Binder design against an IstB-like ATP-binding domain-containing protein from Coriobacteriales

Target: MGRAEVVLLISKTGCGKSFLCQALGNAACSKLIPTRYLRLADVFDRLNRSRAFDAASYYSFIDDLKSVQLLILDDFLTTPIATQNAVDLFEILEGCNEKVATLIASQLEPHEWYLWIEGESMADSILGRVASAARRYDLDGPDMRRYFAKDMPEL

Starting minibinder: MEKKFPIKYKVDDGKKVKEVEGDYTKEQLEKLLKEADEEAKNSKKSDSKSIFISRLIFEVLIEFLQ

Structure prediction before any mutation:
């Protein structure tokens, strides 16, 4: 039984989740760690446009996602995804397994993600990669921007 | 005055499950970071990426509580 090297960041309120994810990305970049932060829907938009352009563009973007040391996927599976994008997601997760440190952030718990993945077999494959994450952090606090606003350095 | 950050985390390394919930002070987060550093030294390759992310989380939260 393989264990995913994925870390889950779950925030049911959603407040501050994206702020923390971006702060984590910035901290990694300041350490010169190649990092990519993307909202999952934006990943699919990029893939759909790249696929419509040509196959080389599609695979180039997939390869770029796998080339970093830290991949942060925000707003994970909070809305329905098409069958093609479920295949894309599986390809990304499979390619990153054991190669790319992957942080997945969502307002929904893993058992709720089934609602948004078309195809039962594909959903099982995707969730097998992420639902048994070794580490899970739940952020159940208030608006995280209020927590950070007083102490946050100016950009 | 003591700032705290509310967090709940669960670690399941396949042998045991550690589940911690609470409001964390800077000092408590520094302890968690030191524990993660020790875990990284003792771990094999299989957990290294999740430990790296955990360390990064603790570092960022400590910075925000300064």
């Amino acid at each position: 039984m393989g264990r995913a090297e994925v870390v889950l960041l779950i925030s049911k309120t959603g407040c501050g989740k994206s702020f923390l994810c971006q702060a984590l990305g910035n901290a990694a970049c300041s350490k010169l760690i190649p990092t990519r932060y993307l909202r999952l829907a934006d990943v699919f938009d990029r893939l759909n446009r790249s696929r419509a352009f040509d196959a080389a563009s599609y695979y180039s973007f997939i390869d770029d996602l796998k080339s970093v040391q830290l991949l942060i996927l925000d707003d994970f599976l909070t809305t329905p995804i098409a069958t093609q994008n479920a295949v894309d997601l599986f390809e990304i997760l499979e390619g990153c397994n054991e190669k790319v440190a992957t942080l997945i952030a969502s307002q929904l718990e893993p058992h709720e993600w089934y609602l948004w993945i078309e195809g039962e077999s594909m959903a099982d494959s995707i969730l097998g990669r992420v639902a048994s994450a070794a580490r899970r952090y739940d952020l159940d606090g208030p608006d995280m921007r209020r927590y950070f606003a007083k102490d946050m350095p100016e950009l | 005055m003591e700032k705290k950050f509310p967090i709940k985390y669960k670690v399941d390394d396949g042998k045991k499950v550690k589940e911690v919930e609470g409001d964390y002070t800077k000092e408590q987060l520094e302890k968690l970071l030191k524990e993660a550093d020790e875990e990284a030294k003792n771990s094999k390759k299989s957990d290294s990426k999740s430990i790296f992310i955990s360390r990064l989380i603790f570092e960022v939260l400590i910075e925000f509580l300064q």

All structures and binding changes here are computed predictions, unconfirmed by measurement.

The first trial mutates binder isoleucine 53 to valine and glutamate 59 to alanine, both in the second helix. Ile53 packs against target Val7, Leu70 and Ala101 through Leu103, while Glu59 forms a salt bridge with target Lys31. The variant is predicted to bind less strongly than the starting design, which remains the incumbent. Valine reaches only Val7 and alanine loses the bridge, so either could be responsible.

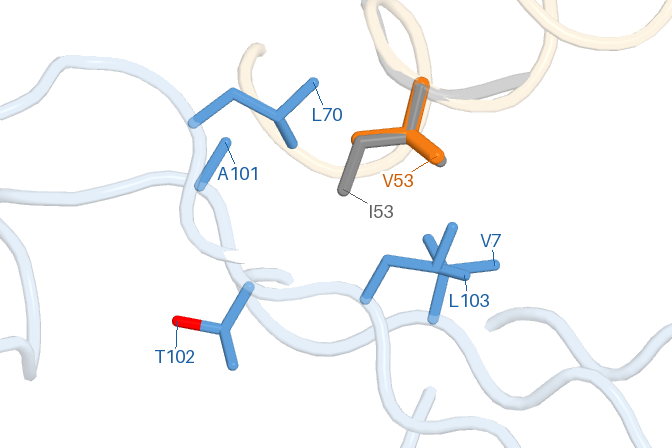
Isoleucine 53 to valine near target Val7, Leu70 and Leu103, with the old side chain gray, the new one orange and target residues blue. Each close-up shows one of several predicted models, with close polar atoms joined by dashes; the description keeps to bonds found in a majority of the models.

Trial 2 changes tyrosine 9 to arginine and aspartate 47 to arginine. Tyr9, on the binder's first strand, rests on target Tyr137; Asp47, in the second helix, has no steady partner. The modelled interaction benefits, and both mutations enter the incumbent. Arg9 still lies against Tyr137, and Arg47 gains a hydrogen bond involving backbone with target Glu5. Removing a negative charge near that glutamate may help.

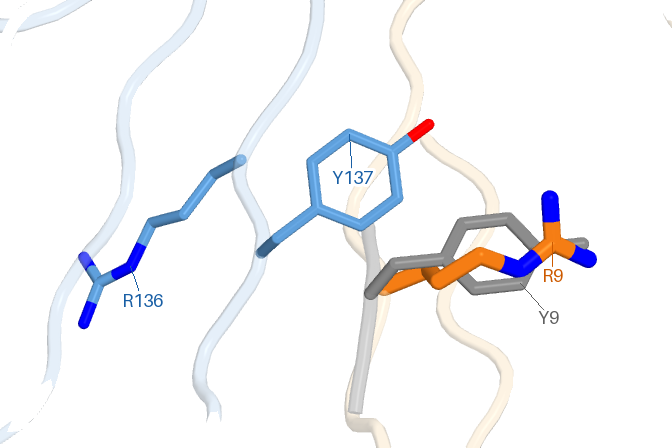
Tyrosine 9 to arginine beside target Arg136 and Tyr137.

Trial 3 combines lysine 3 to arginine, valine 17 to alanine and isoleucine 57 to threonine. Binder Lys3 touches target Tyr147, Val17 makes no lasting contact, and helical Ile57 meets target Leu24 and Tyr137. Given these mutations, the binder is expected to bind far worse. No reliable complex emerges, but polar threonine on a hydrophobic patch is a plausible cause.

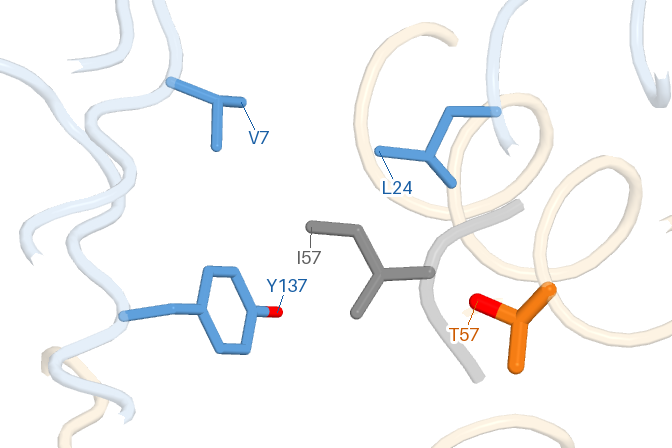
Isoleucine 57 to threonine, overlaid on the incumbent's pose, near target Val7, Leu24 and Tyr137.

Trial 4 takes isoleucine 7 to valine and leucine 56 to lysine. Ile7 contacts target Leu139 from the strand, and Leu56 contacts target Leu24, Ala27 and Lys31 from the helix. With both applied, predicted binding drops sharply. The binder cannot be placed with confidence; a positive charge between hydrophobic residues and Lys31 may be poorly tolerated.

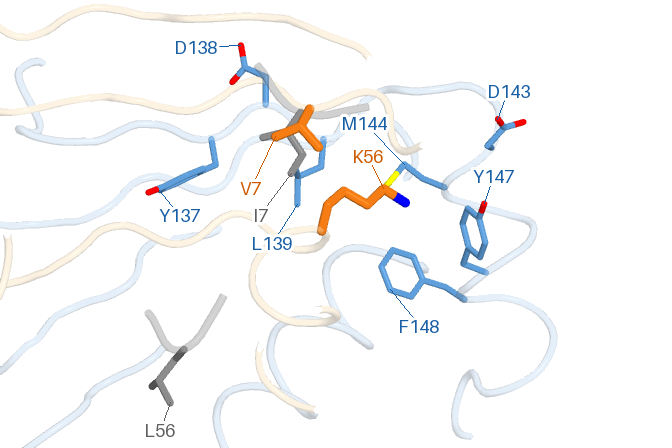
Leucine 56 to lysine and isoleucine 7 to valine, overlaid on the incumbent's pose, with target Tyr137, Leu139 and Met144.

Trial 5 changes lysine 10 to arginine and valine 11 to isoleucine. Lys10 pairs backbone to backbone with target Arg136, and Val11 only grazes target Ala134 and Arg135. The computed outcome is an improvement, and both mutations are kept. Arg10 preserves the pairing while Ile11 settles against Arg135, suggesting that the extra carbon fills a gap.

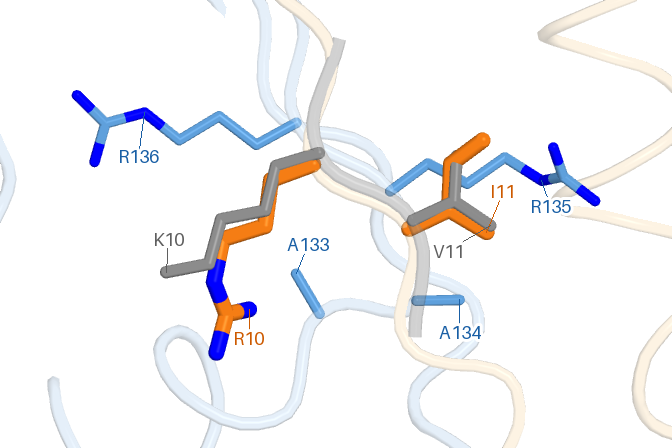
Lysine 10 to arginine and valine 11 to isoleucine alongside target Ala134, Arg135 and Arg136.

Trial 6 mutates phenylalanine 5 to tyrosine and lysine 8 to glutamate on the same strand. Phe5 lies against target Tyr147 and Phe148, and Lys8 shares a backbone hydrogen bond with target Asp138. In predicted binding, the incumbent has a large advantage. The variant's placement is uncertain, but glutamate might repel Asp138, or the added hydroxyl might be buried without a partner.

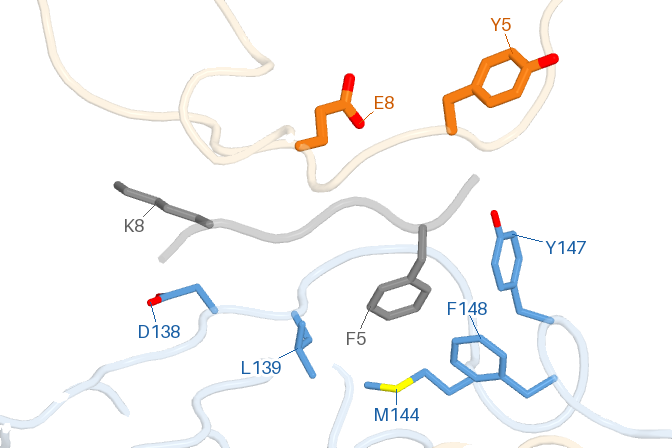
Lysine 8 to glutamate and phenylalanine 5 to tyrosine, overlaid on the incumbent's pose, near target Asp138, Tyr147 and Phe148.

Trial 7 changes arginine 10 to tyrosine and isoleucine 51 to valine. Arg10 pairs with the backbone of target Arg136, while helical Ile51 brushes target Arg135. The model suggests that this variant binds much less strongly than the incumbent. Tyr10 keeps the pairing and leans on target Arg136 and Asp138, and Val51 still brushes Arg135. Binder Ile11 loses its packing on Arg135, though that hardly explains so large a drop.

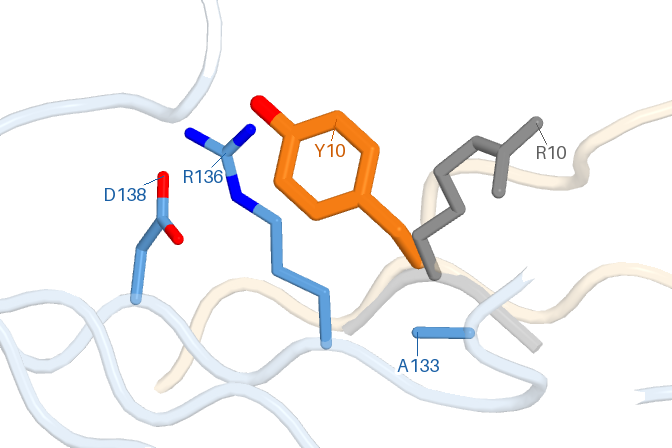
Arginine 10 to tyrosine near target Arg136 and Asp138.

Trial 8 takes arginine 10 to alanine and lysine 49 to tryptophan. Arg10 has its backbone bond to target Arg136; helical Lys49 runs along target Glu98 through Ala101, hydrogen bonding to the Glu98 backbone. The predicted interaction suffers badly. Ala10 stays paired, but Trp49 turns toward the target's N-terminus, Ile33 and Gln69, and binder Ile53 loses target Ala101 and Thr102. The bulky ring probably unsettles the helix's seating.

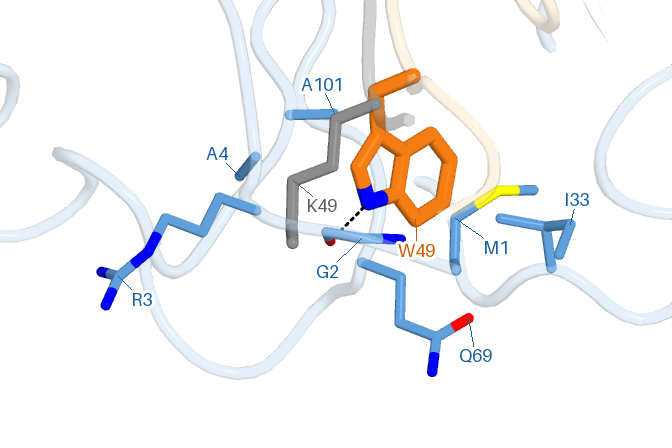
Lysine 49 to tryptophan among target Met1, Gly2, Ile33, Gln69 and Ala101.

Trial 9 combines arginine 9 to glutamine, isoleucine 11 to valine and phenylalanine 64 to proline. Arg9 and Ile11 contact target Tyr137 and Arg135 respectively, while Phe64, late in the second helix, meets target Phe19, Ala23 and Phe148. So mutated, the binder is expected to bind much worse. There is no trustworthy model, but proline is a likely contributor because it removes the ring and disrupts helices.

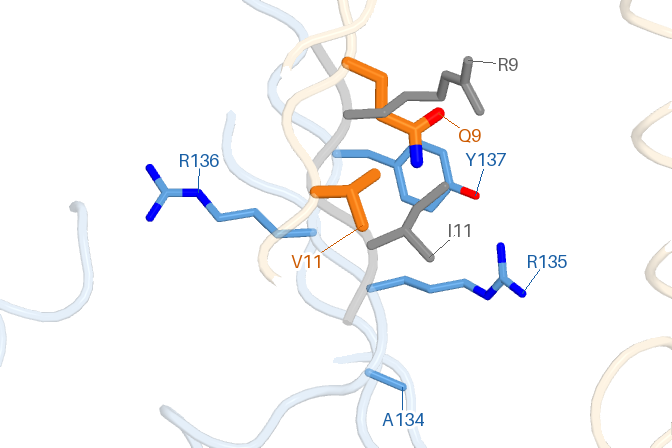
Arginine 9 to glutamine and isoleucine 11 to valine, overlaid on the incumbent's pose, beside target Arg135 and Tyr137.

Trial 10 changes lysine 8 to phenylalanine and phenylalanine 64 to histidine. Lys8 pairs with target Asp138, and Phe64 sits against target Phe19, Ala23 and Phe148. Computed binding falls steeply. His64 retains only Phe148, Phe8 merely skims the target strand, and the backbone bonds from binder positions 8, 10 and 12 disappear. Both strand pairing and hydrophobic packing appear compromised.

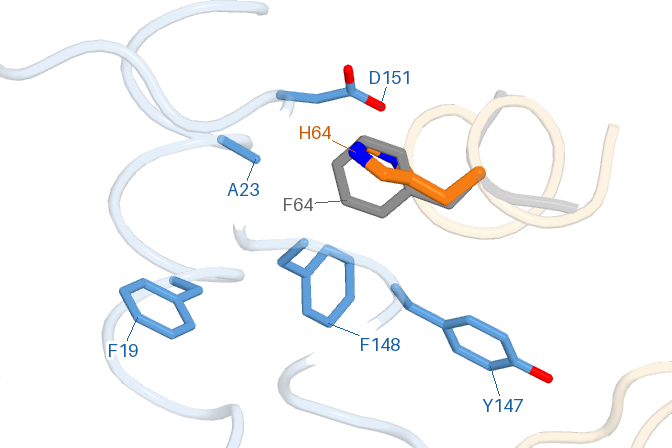
Phenylalanine 64 to histidine near target Phe19, Ala23 and Phe148.

Trial 11 mutates isoleucine 57 to valine and phenylalanine 64 to leucine. Ile57 spans target Leu24 and Tyr137, while Phe64 covers target Phe19, Ala23 and Phe148. The predicted result is a loss. Val57 no longer reaches Tyr137, and Leu64 misses Ala23. Both remain hydrophobic, so size seems to matter too.

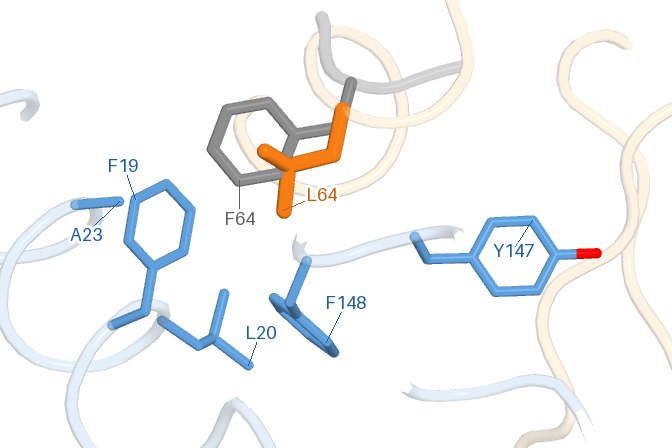
Phenylalanine 64 to leucine near target Phe19, Ala23 and Phe148.

Trial 12 takes glycine 14 to tryptophan and serine 54 to tyrosine. Gly14 is in a binder loop with no stable target contact; helical Ser54 touches and hydrogen bonds to target Tyr137. The binding prediction strongly favors the incumbent. With no dependable pose, the cause is open: tyrosine may not fit the serine's space, or the loop may need glycine's flexibility.

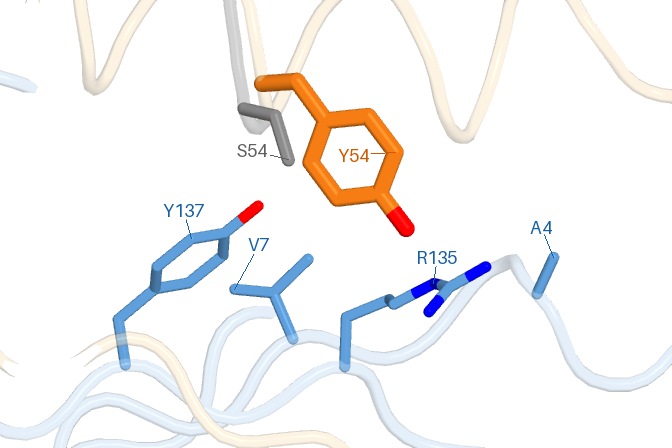
Serine 54 to tyrosine near target Val7, Arg135 and Tyr137.

Trial 13 changes isoleucine 57 to lysine and phenylalanine 64 to tyrosine. Ile57 rests on target Leu24 and Tyr137, and Phe64 on target Phe19, Ala23 and Phe148. The variant is modelled as binding far less strongly than the incumbent. Its position is unresolved, but both mutations bring polar groups to hydrophobic surfaces, where burial would be costly.

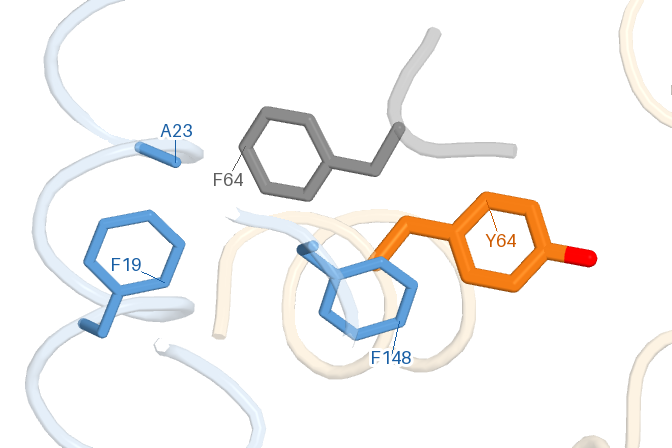
Phenylalanine 64 to tyrosine, overlaid on the incumbent's pose, near target Phe19, Ala23 and Phe148.

Trial 14 mutates aspartate 12 to glycine and serine 46 to arginine. Asp12 ends the strand with a backbone bond to target Ala134 and a salt bridge to target Arg3; helical Ser46 lightly touches target Gly2, Arg3 and Glu5. The computed interaction suffers. Gly12 has no steady contact, binder Ile11 leaves target Arg135, and Arg46 brings a like charge near Arg3. These changes apparently outweigh new packing by binder Pro6 and Ile7.

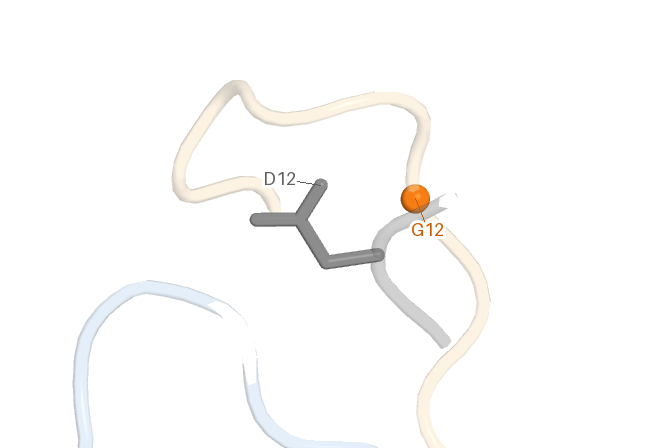
Aspartate 12 to glycine, with the incumbent overlaid on the variant's pose and no target residue close enough to draw.

Trial 15 changes arginine 9 to glutamate and lysine 49 to isoleucine. Arg9 lies on target Tyr137, and Lys49 extends along target Glu98 through Ala101. With these mutations, the binder is expected to bind worse. The pose shifts: Glu9 adds a hydrogen bond to Tyr137, but Ile49 touches only target Gln69 and Ala101. As with tryptophan, losing lysine's hold on the Glu98 loop may be costly.

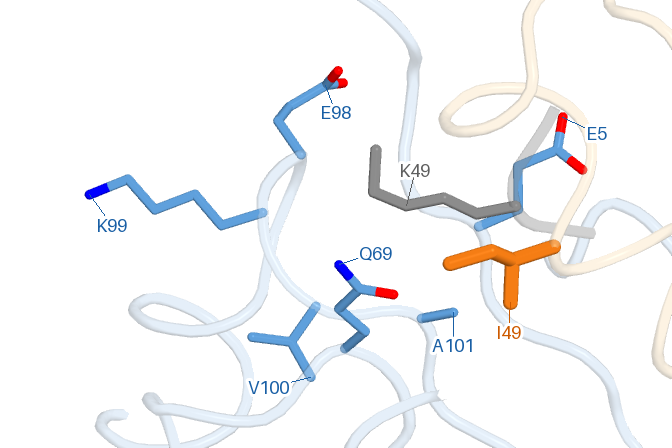
Lysine 49 to isoleucine near target Gln69, Glu98 and Ala101.

Trial 16 combines isoleucine 7 to phenylalanine, lysine 45 to proline and serine 46 to alanine. Ile7 contacts target Leu139, Lys45 has no lasting partner, and Ser46 grazes the target's N-terminal residues. Predicted binding goes up, and all three mutations are kept. Phe7 now meets target Tyr137, Ala46 nestles against target Glu5 and Glu98, and binder Pro6 and Ser50 gain contacts with target Met144 and Arg135 respectively. Pro45 stays free of the target but may steady the start of its helix. The individual contributions cannot be separated.

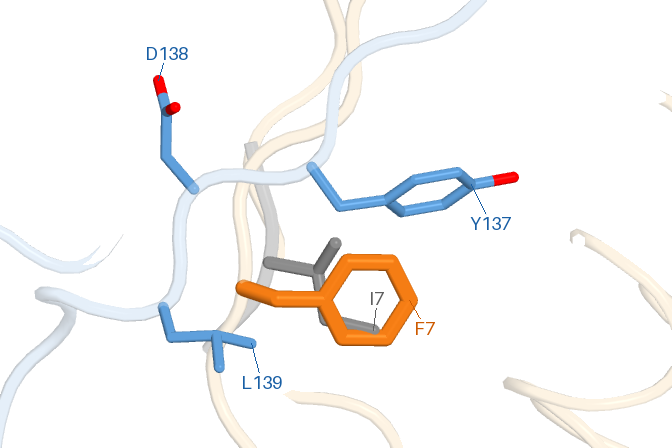
Isoleucine 7 to phenylalanine beside target Tyr137, Asp138 and Leu139.

The best design carries the mutations of trials 2, 5 and 16. It has a confidently modelled interface and is predicted to bind far better than the start.

Final sequence: MEKKFPFKRRIDDGKKVKEVEGDYTKEQLEKLLKEADEEAKNSKPARSKSIFISRLIFEVLIEFLQ

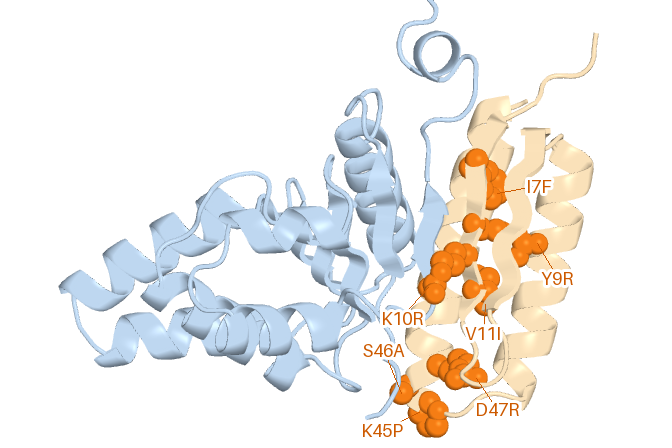
The final complex, with the target pale blue, the binder pale orange and side chains that differ from the start as orange spheres.

Because every trial changes several residues, the preferences at single positions are inferences. The predictions favor a binder strand paired through positions 8, 10 and 12 with target Asp138, Arg136 and Ala134. Along it, they favor Phe5 against target Tyr147 and Phe148, Phe7 and Arg9 on target Tyr137, Ile11 on target Arg135, and positive side chains at 8 and 10.

On the second helix, they favor full-sized hydrophobic residues: Ile53 at target Val7, Leu70 and Leu103, Leu56 at target Ala27, Ile57 at target Leu24 and Tyr137, and Phe64 at target Phe19 and Phe148. Binder positions 46 and 54 appear to suit small side chains, and 49 a long, flexible lysine. Around the edge, binder Asp12, Glu39, Arg47 and Glu59 complement target Arg3, Arg135, Glu5 and Lys31 respectively.

The predictions argue against shrinking the helix's hydrophobic residues or making them polar, adding bulk at binder positions 49 or 54, breaking the strand pairing, and placing like charges near target Arg3, Lys31 or Asp138.